Substitutions in an antibody Fv against arsenate reductase

The surface this antibody Fv covers on arsenate reductase from Bacteroidota is a patch of helices and loops, rich in lysine and arginine, with polar and hydrophobic side chains among them. All structures and binding effects here are computed estimates that no experiment has tested.

Target sequence: MEDKIYHLSTCDTNRKILAEVKPGKKVKQINIKENNISEEDLDYVAEQLGGYEQVFSRKAQKYRKLGLHERELSEQEIKQLILEEYTFLKRPVSIINGKAFAGYTKEMVEGLKAELHAKKK

Starting binder: VH: QVQLQQWGAGLLKPSETLSLTCAVYGVSITDRYQYWIRQPPGKGLEWIGEIDNEGFIMYNPSLKSRVTISVDTSKNQFSLKLSSVTAADTAVYYCARANNEDGDQYEGRFDIWGQGTMVTVSS VL: DIQMTQSPSSLSASVGDRVTITCRASQSDSDPTNWYQQKPGKAPKLLIYASHFLQSGVPSRFSGSGSGTDFTLTISSLQPEDFATYYCQQDPDGIGTFGQGTKLEIK

A model of the two together, with the target as the first chain:
Amino acid sequence: MEDKIYHLSTCDTNRKILAEVKPGKKVKQINIKENNISEEDLDYVAEQLGGYEQVFSRKAQKYRKLGLHERELSEQEIKQLILEEYTFLKRPVSIINGKAFAGYTKEMVEGLKAELHAKKK
Amino acid sequence: QVQLQQWGAGLLKPSETLSLTCAVYGVSITDRYQYWIRQPPGKGLEWIGEIDNEGFIMYNPSLKSRVTISVDTSKNQFSLKLSSVTAADTAVYYCARANNEDGDQYEGRFDIWGQGTMVTVSS
Amino acid sequence: DIQMTQSPSSLSASVGDRVTITCRASQSDSDPTNWYQQKPGKAPKLLIYASHFLQSGVPSRFSGSGSGTDFTLTISSLQPEDFATYYCQQDPDGIGTFGQGTKLEIK
């Protein structure tokens, strides 16, 4: 697995996270507005984190505009939404040393930083 | 600098229509999301409604039947009307802006507020 | 509907004290929590967003933490200007939901 971070370059929270964790030049940084998460990477991250729900963002404009807040969504519906519209991806999403990280919580940020700066094996 | 300034009548009788206006300075009203939020005396804050940067309007379901939010882009202003007021509508009314500055991302935090307008509905 | 319940509803503390205010969401969600300070006669002022990020211009004595249903605002060393009411807020389903407030009084 290639080390990579999916982010949105215009998102203030994503910029603050990247500045804090300092991923280095060897980590590929992918702006999801230009290149959305691949199905392969989405499946990998979702399996590690316990479902597509764990990488789904209800903060997207389209969540309310499509009325999604009024009903429950299946895992397959969530996957489809993320693949069709990048704003549904909870951000940032990282795959570092084969480990998946998603979101903006303090625990996620600290864990990502630790993994990025762990000694090589 | 972005600033919000609001005005409107502060004393109403029951059954009248509350009408408030908020002017946006320093940016275009179409650049960010605009909100109305109220606070009854001694109580917490209640979200009333939102206008997004494309003109889509969403209302608090508890107020939806009585509330209208509108925009005048030529004046860089937006307004609140609340019909059929009662004493329960007595509150300080705020206009506010969410900081959605870097794209089509909703972030749900209110970083700029108007000065507030106290509206009293007499009994 | 989600409810945000703050505790305590009021407290008194001295300059230099460490103060912790809590906010409990009625449902566990992944929604971030924001914190506001409001002084009498003034609009609320954003302090903390996304549960732990400090808003620009806010003193570093303010911090936020929490996950699941329980969130906290901490003032590490209380200053005289920190007399105010504090509100937590989440935005589930796009509707802003605020806690009922915590009034902090300076002895």

Heavy and light chain residues carry H: and L:, while target residues have no prefix. Numbering runs sequentially along each chain. Each candidate is built on the reference, the best design so far, and compared with it.

Candidate 1. Q: H:Ile57, in CDR-H2, has no stable contact with the target. Would you expect H:I57T to loosen the binder's hold?
A: No, it is predicted to tighten it, and this becomes the reference. The threonine makes no stable contact either, but nearby H:Asp52 gains a hydrogen bond to Gln61. Any benefit seems indirect, perhaps through the shape of the loop.

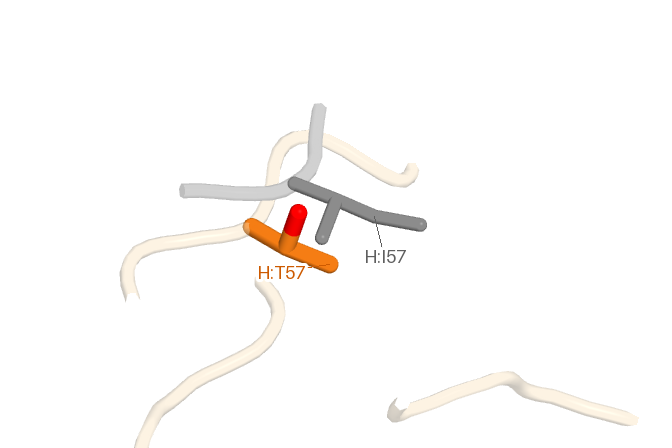
H:I57T, with no target residue near enough to draw; close-ups show old side chains in gray, new ones in orange and target residues in blue. Only one of the repeated predictions is pictured each time, with dashes for its possible hydrogen bonds; the description keeps to bonds found in a majority of the models.

Candidate 2. Q: In CDR-H3, H:Gly103 grazes Arg91, and H:Gln105 brushes Ser57, Lys59 and Arg91. In CDR-L1, L:Asp31 forms a salt bridge with Lys59. Is binding predicted to be better with H:G103T/H:Q105S/L:D31E?
A: No, it is predicted to be about the same, so the reference stands. H:Thr103 just reaches Gln61, H:Ser105 hydrogen-bonds to Arg91, and L:Glu31 keeps the bridge. H:Asp104 also pairs with Lys33, yet these polar adjustments bring no clear net gain.

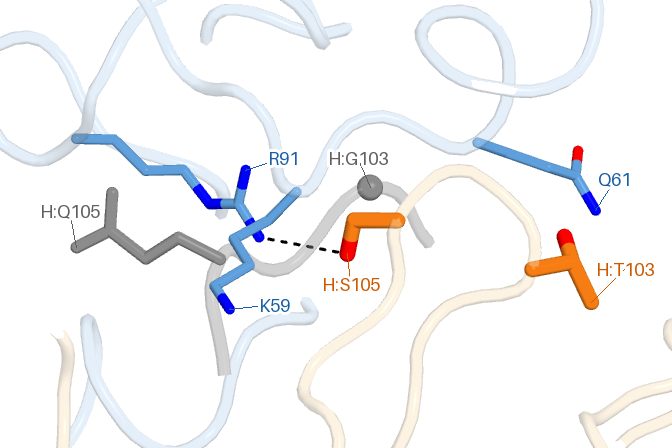
H:Q105S and H:G103T with Lys59, Gln61 and Arg91, the old binder superposed on the new pose.

Candidate 3. Q: H:Tyr106, in CDR-H3, has no lasting target contact in the reference. Which way, if any, does predicted binding move with H:Y106R?
A: It shows no clear shift, and the substitution is set aside. The arginine's backbone hydrogen-bonds to that of Lys59, and H:Asp104 again pairs with Lys33. The new positive charge lies near Arg64, however, and repulsion may offset those gains.

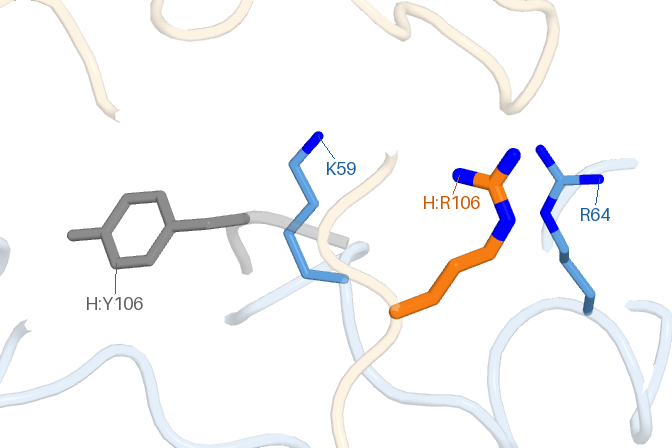
H:Y106R with Lys59 and Arg64, the old binder superposed on the new pose.

Candidate 4. Q: H:Gly103 grazes Arg91, while H:Asp104 forms a salt bridge with it and rests against Cys11. In CDR-L2, L:His52 hydrogen-bonds to the backbones of Tyr104 and Lys106 and lies against Thr105 and Lys106. Would you expect H:G103T/H:D104G/L:H52Y to weaken the hold?
A: No, the modelled hold is tighter, and all three substitutions are kept. H:Thr103 nestles against Leu8 and Cys11, and H:Gly104 makes a backbone-to-backbone hydrogen bond with Gln61. L:Tyr52 retains the Tyr104 bond and Lys106 packing. H:Gln105 now meets Ala60 and hydrogen-bonds to Ser57 and the Thr87 backbone, although H:Asp52 loses its bond to Gln61. Glycine's flexibility may let CDR-H3 settle closer, but no substitution can be credited alone.

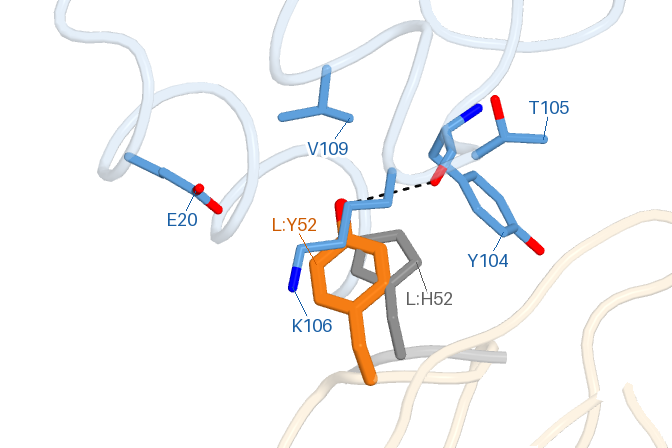
L:H52Y with Tyr104, Thr105, Lys106 and their neighbors.

Candidate 5. Q: H:Asp52 forms a salt bridge with Lys65, as L:Asp31 does with Lys59, while H:Asn100 in CDR-H3 has no stable contact. Does the modelled binder bind better with H:D52L/H:N100D/L:D31E?
A: Yes, predicted binding is better, making this the reference. H:Leu52 packs against Gln61 and Lys65, while H:Asp100 and L:Glu31 have no stable contacts. H:Asp31 in CDR-H1 takes over the Lys65 bridge and bonds to Gln61 through its backbone. H:Tyr33 loses its Gln61 hydrogen bond, and H:Met58 leaves Arg64. Lysine has a hydrocarbon stem and a charged tip, so offering it both a leucine and an acid plausibly helps.

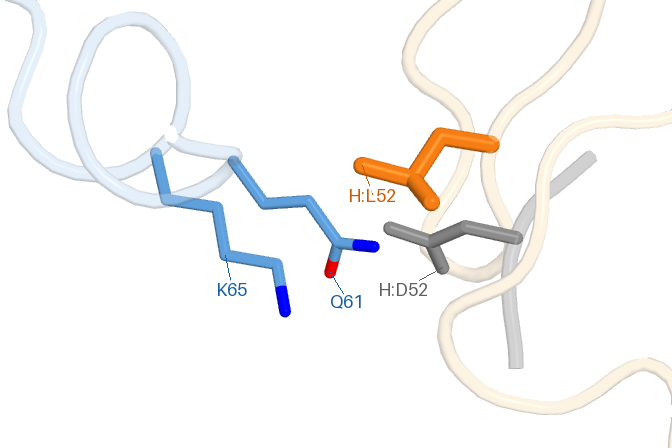
H:D52L with Gln61 and Lys65.

Candidate 6. Q: H:Leu52 lies against Gln61 and Lys65. In CDR-H3, H:Glu101 touches Asp12 and bonds to its backbone despite their like charges. H:Gln105 hydrogen-bonds to Ser57, Arg91 and the Thr87 backbone while packing against Lys59 and Ala60. In which direction does H:L52N/H:E101V/H:Q105S send predicted binding?
A: Sharply downward, so the reference stays. H:Asn52 hardly reaches Gln61, H:Val101 rests on Thr10, and H:Ser105 keeps only the Arg91 bond. The H:Asp31 bridge to Lys65 also goes. Serine may cost more here than in candidate 2 because the glutamine now has a network to lose, though the other substitutions could share the blame.

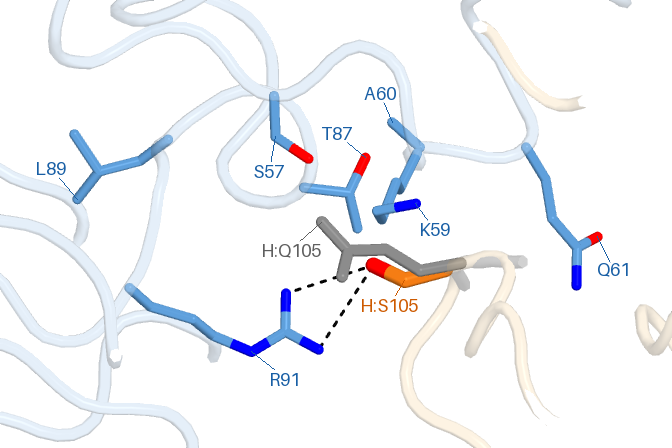
H:Q105S with Ser57, Lys59, Ala60, Thr87, Arg91 and nearby residues.

Candidate 7. Q: L:Leu54, in CDR-L2, hydrogen-bonds to Lys16 through its backbone. Would you expect L:L54V to loosen the hold?
A: No, the predicted hold is essentially unchanged, and leucine stays. Valine only skims Lys16, while L:Glu31 picks up a salt bridge with Lys59. The leucine side chain itself probably contributes little.

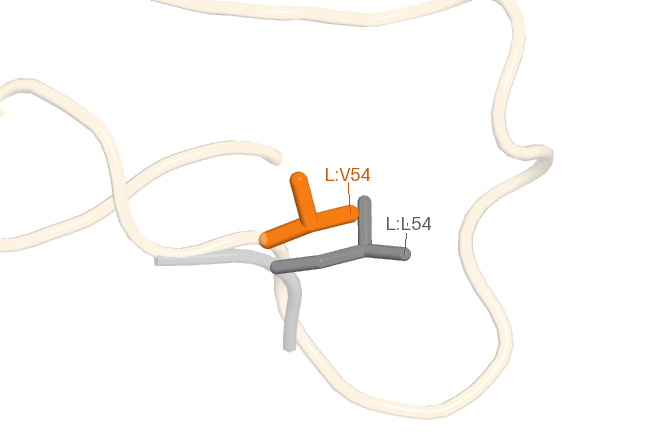
L:L54V, with no target residue near enough to draw.

Candidate 8. Q: H:Tyr33, in CDR-H1, now makes only glancing contact with Gln61. Is predicted binding better with H:Y33Q?
A: No, it is predicted to be worse, and tyrosine stays. Glutamine touches Gln61 just as lightly, but H:Asp31 loses Gln61 and Lys65, and H:Asp102 stops packing against Thr10. New contacts elsewhere with Gln61 and Arg64 apparently fail to compensate. The aromatic ring may brace the neighboring loops.

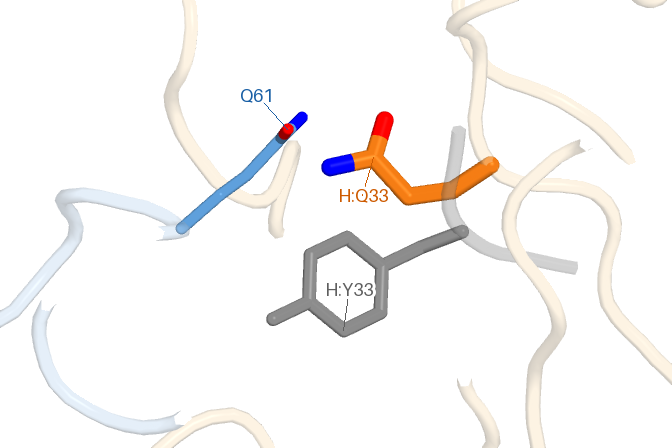
H:Y33Q with Gln61.

Candidate 9. Q: H:Asp31 and H:Leu52 both engage Gln61 and Lys65, and H:Tyr33 brushes Gln61. Does H:D31S/H:Y33S/H:L52I move predicted binding up, down or neither?
A: Far down, and the candidate is dropped. Neither serine makes a stable contact, and H:Ile52 keeps Gln61 but not Lys65. H:Glu101 shifts from Asp12 to Thr10 and Arg15. Stripping Lys65 of both a charge partner and a packing partner is a likely cost, as is losing the tyrosine ring.

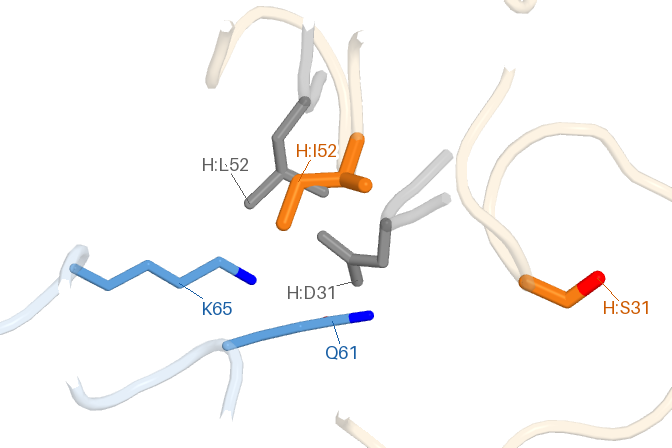
H:L52I and H:D31S with Gln61 and Lys65.

Candidate 10. Q: H:Glu101 bonds to the Asp12 backbone and sits against that residue, acid beside acid. Would you expect H:E101Q to slacken the hold?
A: No, the computed hold is about the same, and the reference stands. Glutamine preserves the bond and the packing, and also touches Cys11. Removing the like charge brings no clear benefit, which suggests the repulsion is mild.

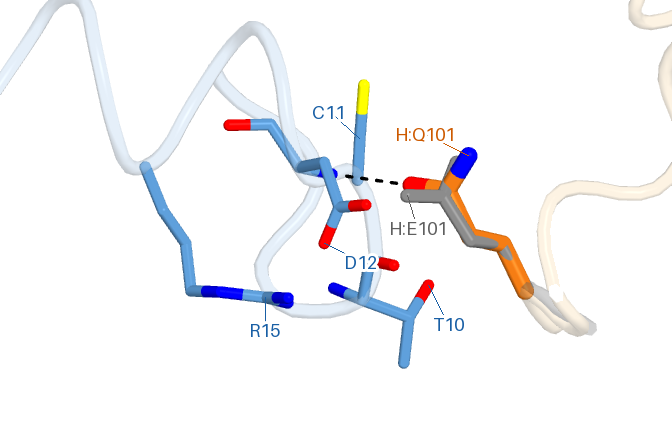
H:E101Q with Thr10, Cys11, Asp12 and Arg15.

Candidate 11. Q: H:Asp31 engages Gln61 and Lys65, while H:Glu54 in CDR-H2 has no stable contact. H:Asp102, in CDR-H3, rests against Thr10, bonds to it through its own backbone and forms a salt bridge with Lys33. Does H:D31E/H:E54Y/H:D102E give better predicted binding?
A: No, predicted binding is far worse, and none is kept. H:Glu31 preserves both interactions, and H:Tyr54 finds no stable partner. H:Glu102 merely grazes Thr10 and has no Lys33 bridge. That is the most visible loss, hinting that side-chain length matters here as well as charge.

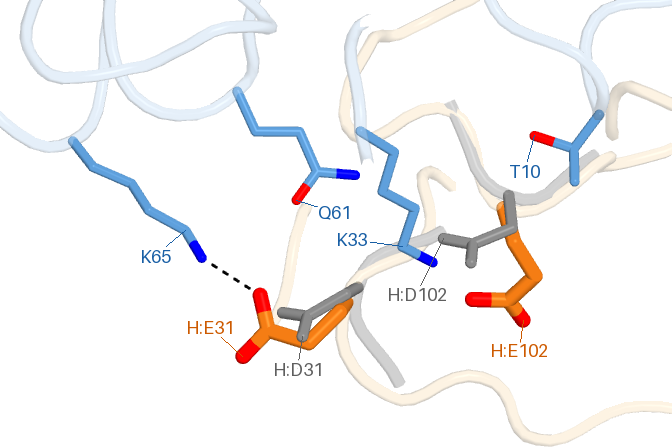
H:D102E and H:D31E with Thr10, Lys33, Gln61 and Lys65.

Candidate 12. Q: H:Asp31 and H:Leu52 share Gln61 and Lys65, while H:Asp102 holds Thr10 and Lys33. Which way, if any, does predicted binding go with H:D31N/H:L52F/H:D102K?
A: Steeply downward, leaving the reference in place. H:Phe52 still packs against both partners, but H:Asn31 only brushes Gln61, and H:Lys102 keeps just the backbone bond to Thr10. H:Glu101 and L:Tyr52 also lose hydrogen bonds. Removing acids that pair with lysines, and adding a positive charge, probably suits this basic surface poorly.

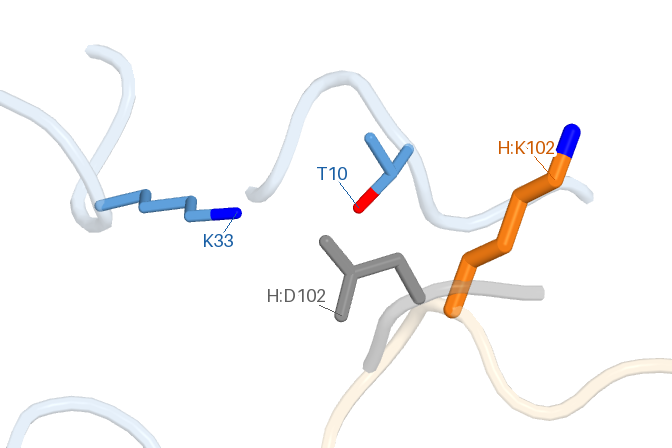
H:D102K with Thr10 and Lys33.

Candidate 13. Q: H:Asp102 engages Thr10 and Lys33, H:Thr103 sits against Leu8 and Cys11, and the L:Leu54 backbone bonds to Lys16. Would you expect H:D102F/H:T103N/L:L54S to loosen the hold?
A: Yes, it is predicted to loosen, so these are discarded. H:Asn103 keeps the packing and adds a hydrogen bond to Thr10, and L:Ser54 keeps the Lys16 bond. H:Phe102 only skims Thr10 and Gln61, making the loss of the aspartate's contacts the likeliest cause.

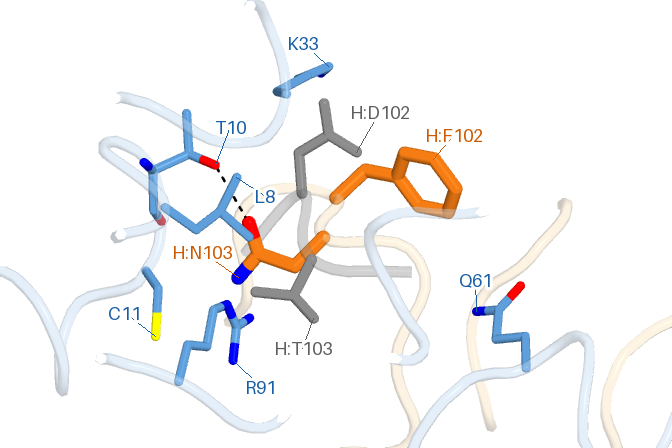
H:T103N and H:D102F with Leu8, Thr10, Cys11, Lys33, Gln61 and Arg91.

Candidate 14. Q: H:Asn53, in CDR-H2, has no stable contact. H:Tyr106 now lies against Lys59 and bonds to it backbone to backbone, and L:Pro32 in CDR-L1 grazes Lys59 and Tyr104. Is the binder predicted to bind better with H:N53D/H:Y106R/L:P32E?
A: Yes, modelled binding improves, and this becomes the reference. H:Asp53 forms a salt bridge with Lys65. L:Glu32 forms one with Lys59, and both packs against and hydrogen-bonds to Tyr104. H:Arg106 keeps only the backbone bond. Since H:Y106R alone changed little in candidate 3, the new acids are the likelier contributors, though the background differs.

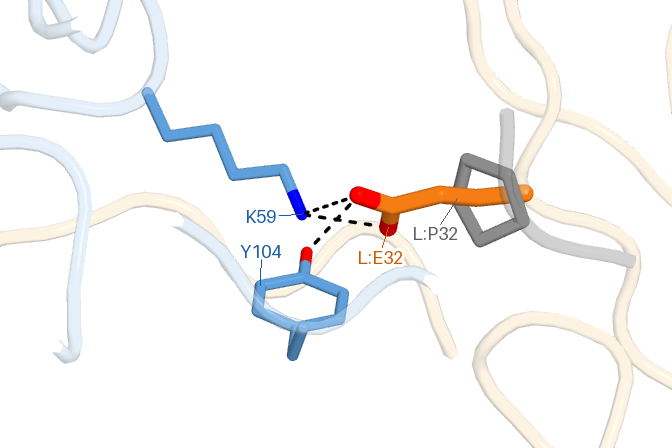
L:P32E with Lys59 and Tyr104.

Candidate 15. Q: H:Thr103 rests against Leu8 and Cys11. The framework residue L:Tyr49 hydrogen-bonds to Asp12 and Lys16, and L:Tyr52 bonds to the Tyr104 backbone while covering Thr105 and Lys106. In which direction does H:T103K/L:Y49R/L:Y52G take predicted binding?
A: Strongly downward, so the reference stands. H:Lys103 trades its packing for a backbone bond to Gln61, and L:Gly52 has no stable contact. L:Arg49 forms a salt bridge with Asp12 and bonds to Thr13, but brings positive charge close to Lys16. H:Asp102 also loses Thr10, and H:Gln105 its Ser57 bond. Lost packing and repulsion probably outweigh the new bridge.

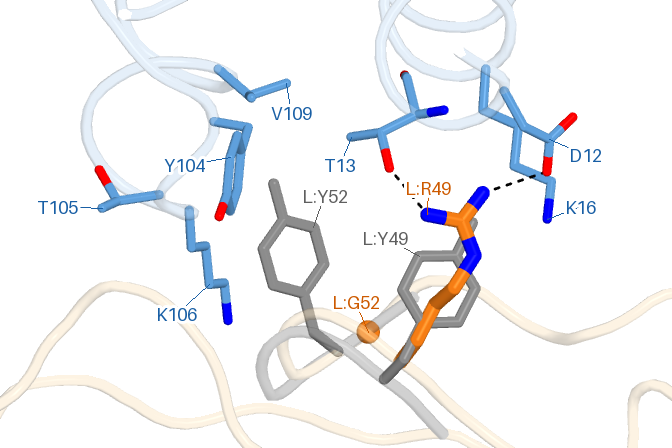
L:Y49R and L:Y52G with Asp12, Thr13, Lys16, Tyr104, Thr105, Lys106 and Val109.

The best design overall is candidate 14, which accumulates the substitutions of candidates 1, 4, 5 and 14. It is predicted to bind far better than the starting Fv, with a confidently modelled interface.

Final binder: VH: QVQLQQWGAGLLKPSETLSLTCAVYGVSITDRYQYWIRQPPGKGLEWIGEILDEGFTMYNPSLKSRVTISVDTSKNQFSLKLSSVTAADTAVYYCARANDEDTGQREGRFDIWGQGTMVTVSS VL: DIQMTQSPSSLSASVGDRVTITCRASQSDSEETNWYQQKPGKAPKLLIYASYFLQSGVPSRFSGSGSGTDFTLTISSLQPEDFATYYCQQDPDGIGTFGQGTKLEIK

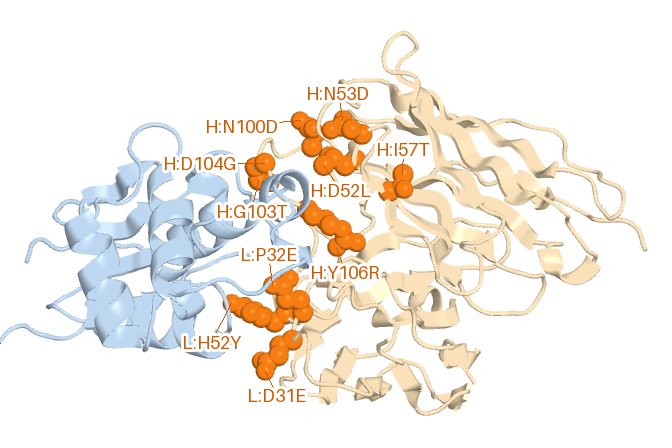
The whole final complex, with the target pale blue, the binder pale orange and side chains that differ from the start as orange spheres.

What does this target want from a binder? The predictions favor well-placed acids facing its lysines: H:Asp31 and H:Asp53 at Lys65, H:Asp102 at Lys33, and L:Glu32 at Lys59. They also favor hydrophobic packing beside those charges, with H:Leu52 and H:Phe56 against Lys65, and H:Tyr33 retained as a probable brace.

In CDR-H3, the favored arrangement has a compact H:Thr103 against Leu8 and Cys11, H:Gly104 allowing a backbone bond to Gln61, and H:Gln105 reaching Ser57, Thr87 and Arg91. On the light chain, aromatic L:Tyr49, L:Tyr52 and L:Phe53 cover the stretches from Asp12 to Ile17 and Tyr104 to Lys106. H:Glu101 and L:Leu54 tolerate conservative substitutions.

The predictions argue against replacing H:Asp102, even with glutamate, against shrinking the tyrosines at H:33 and L:52, and against lysine at H:102 or H:103 or arginine at L:49. Most of these lessons come from combined substitutions, so the share of each position remains an inference.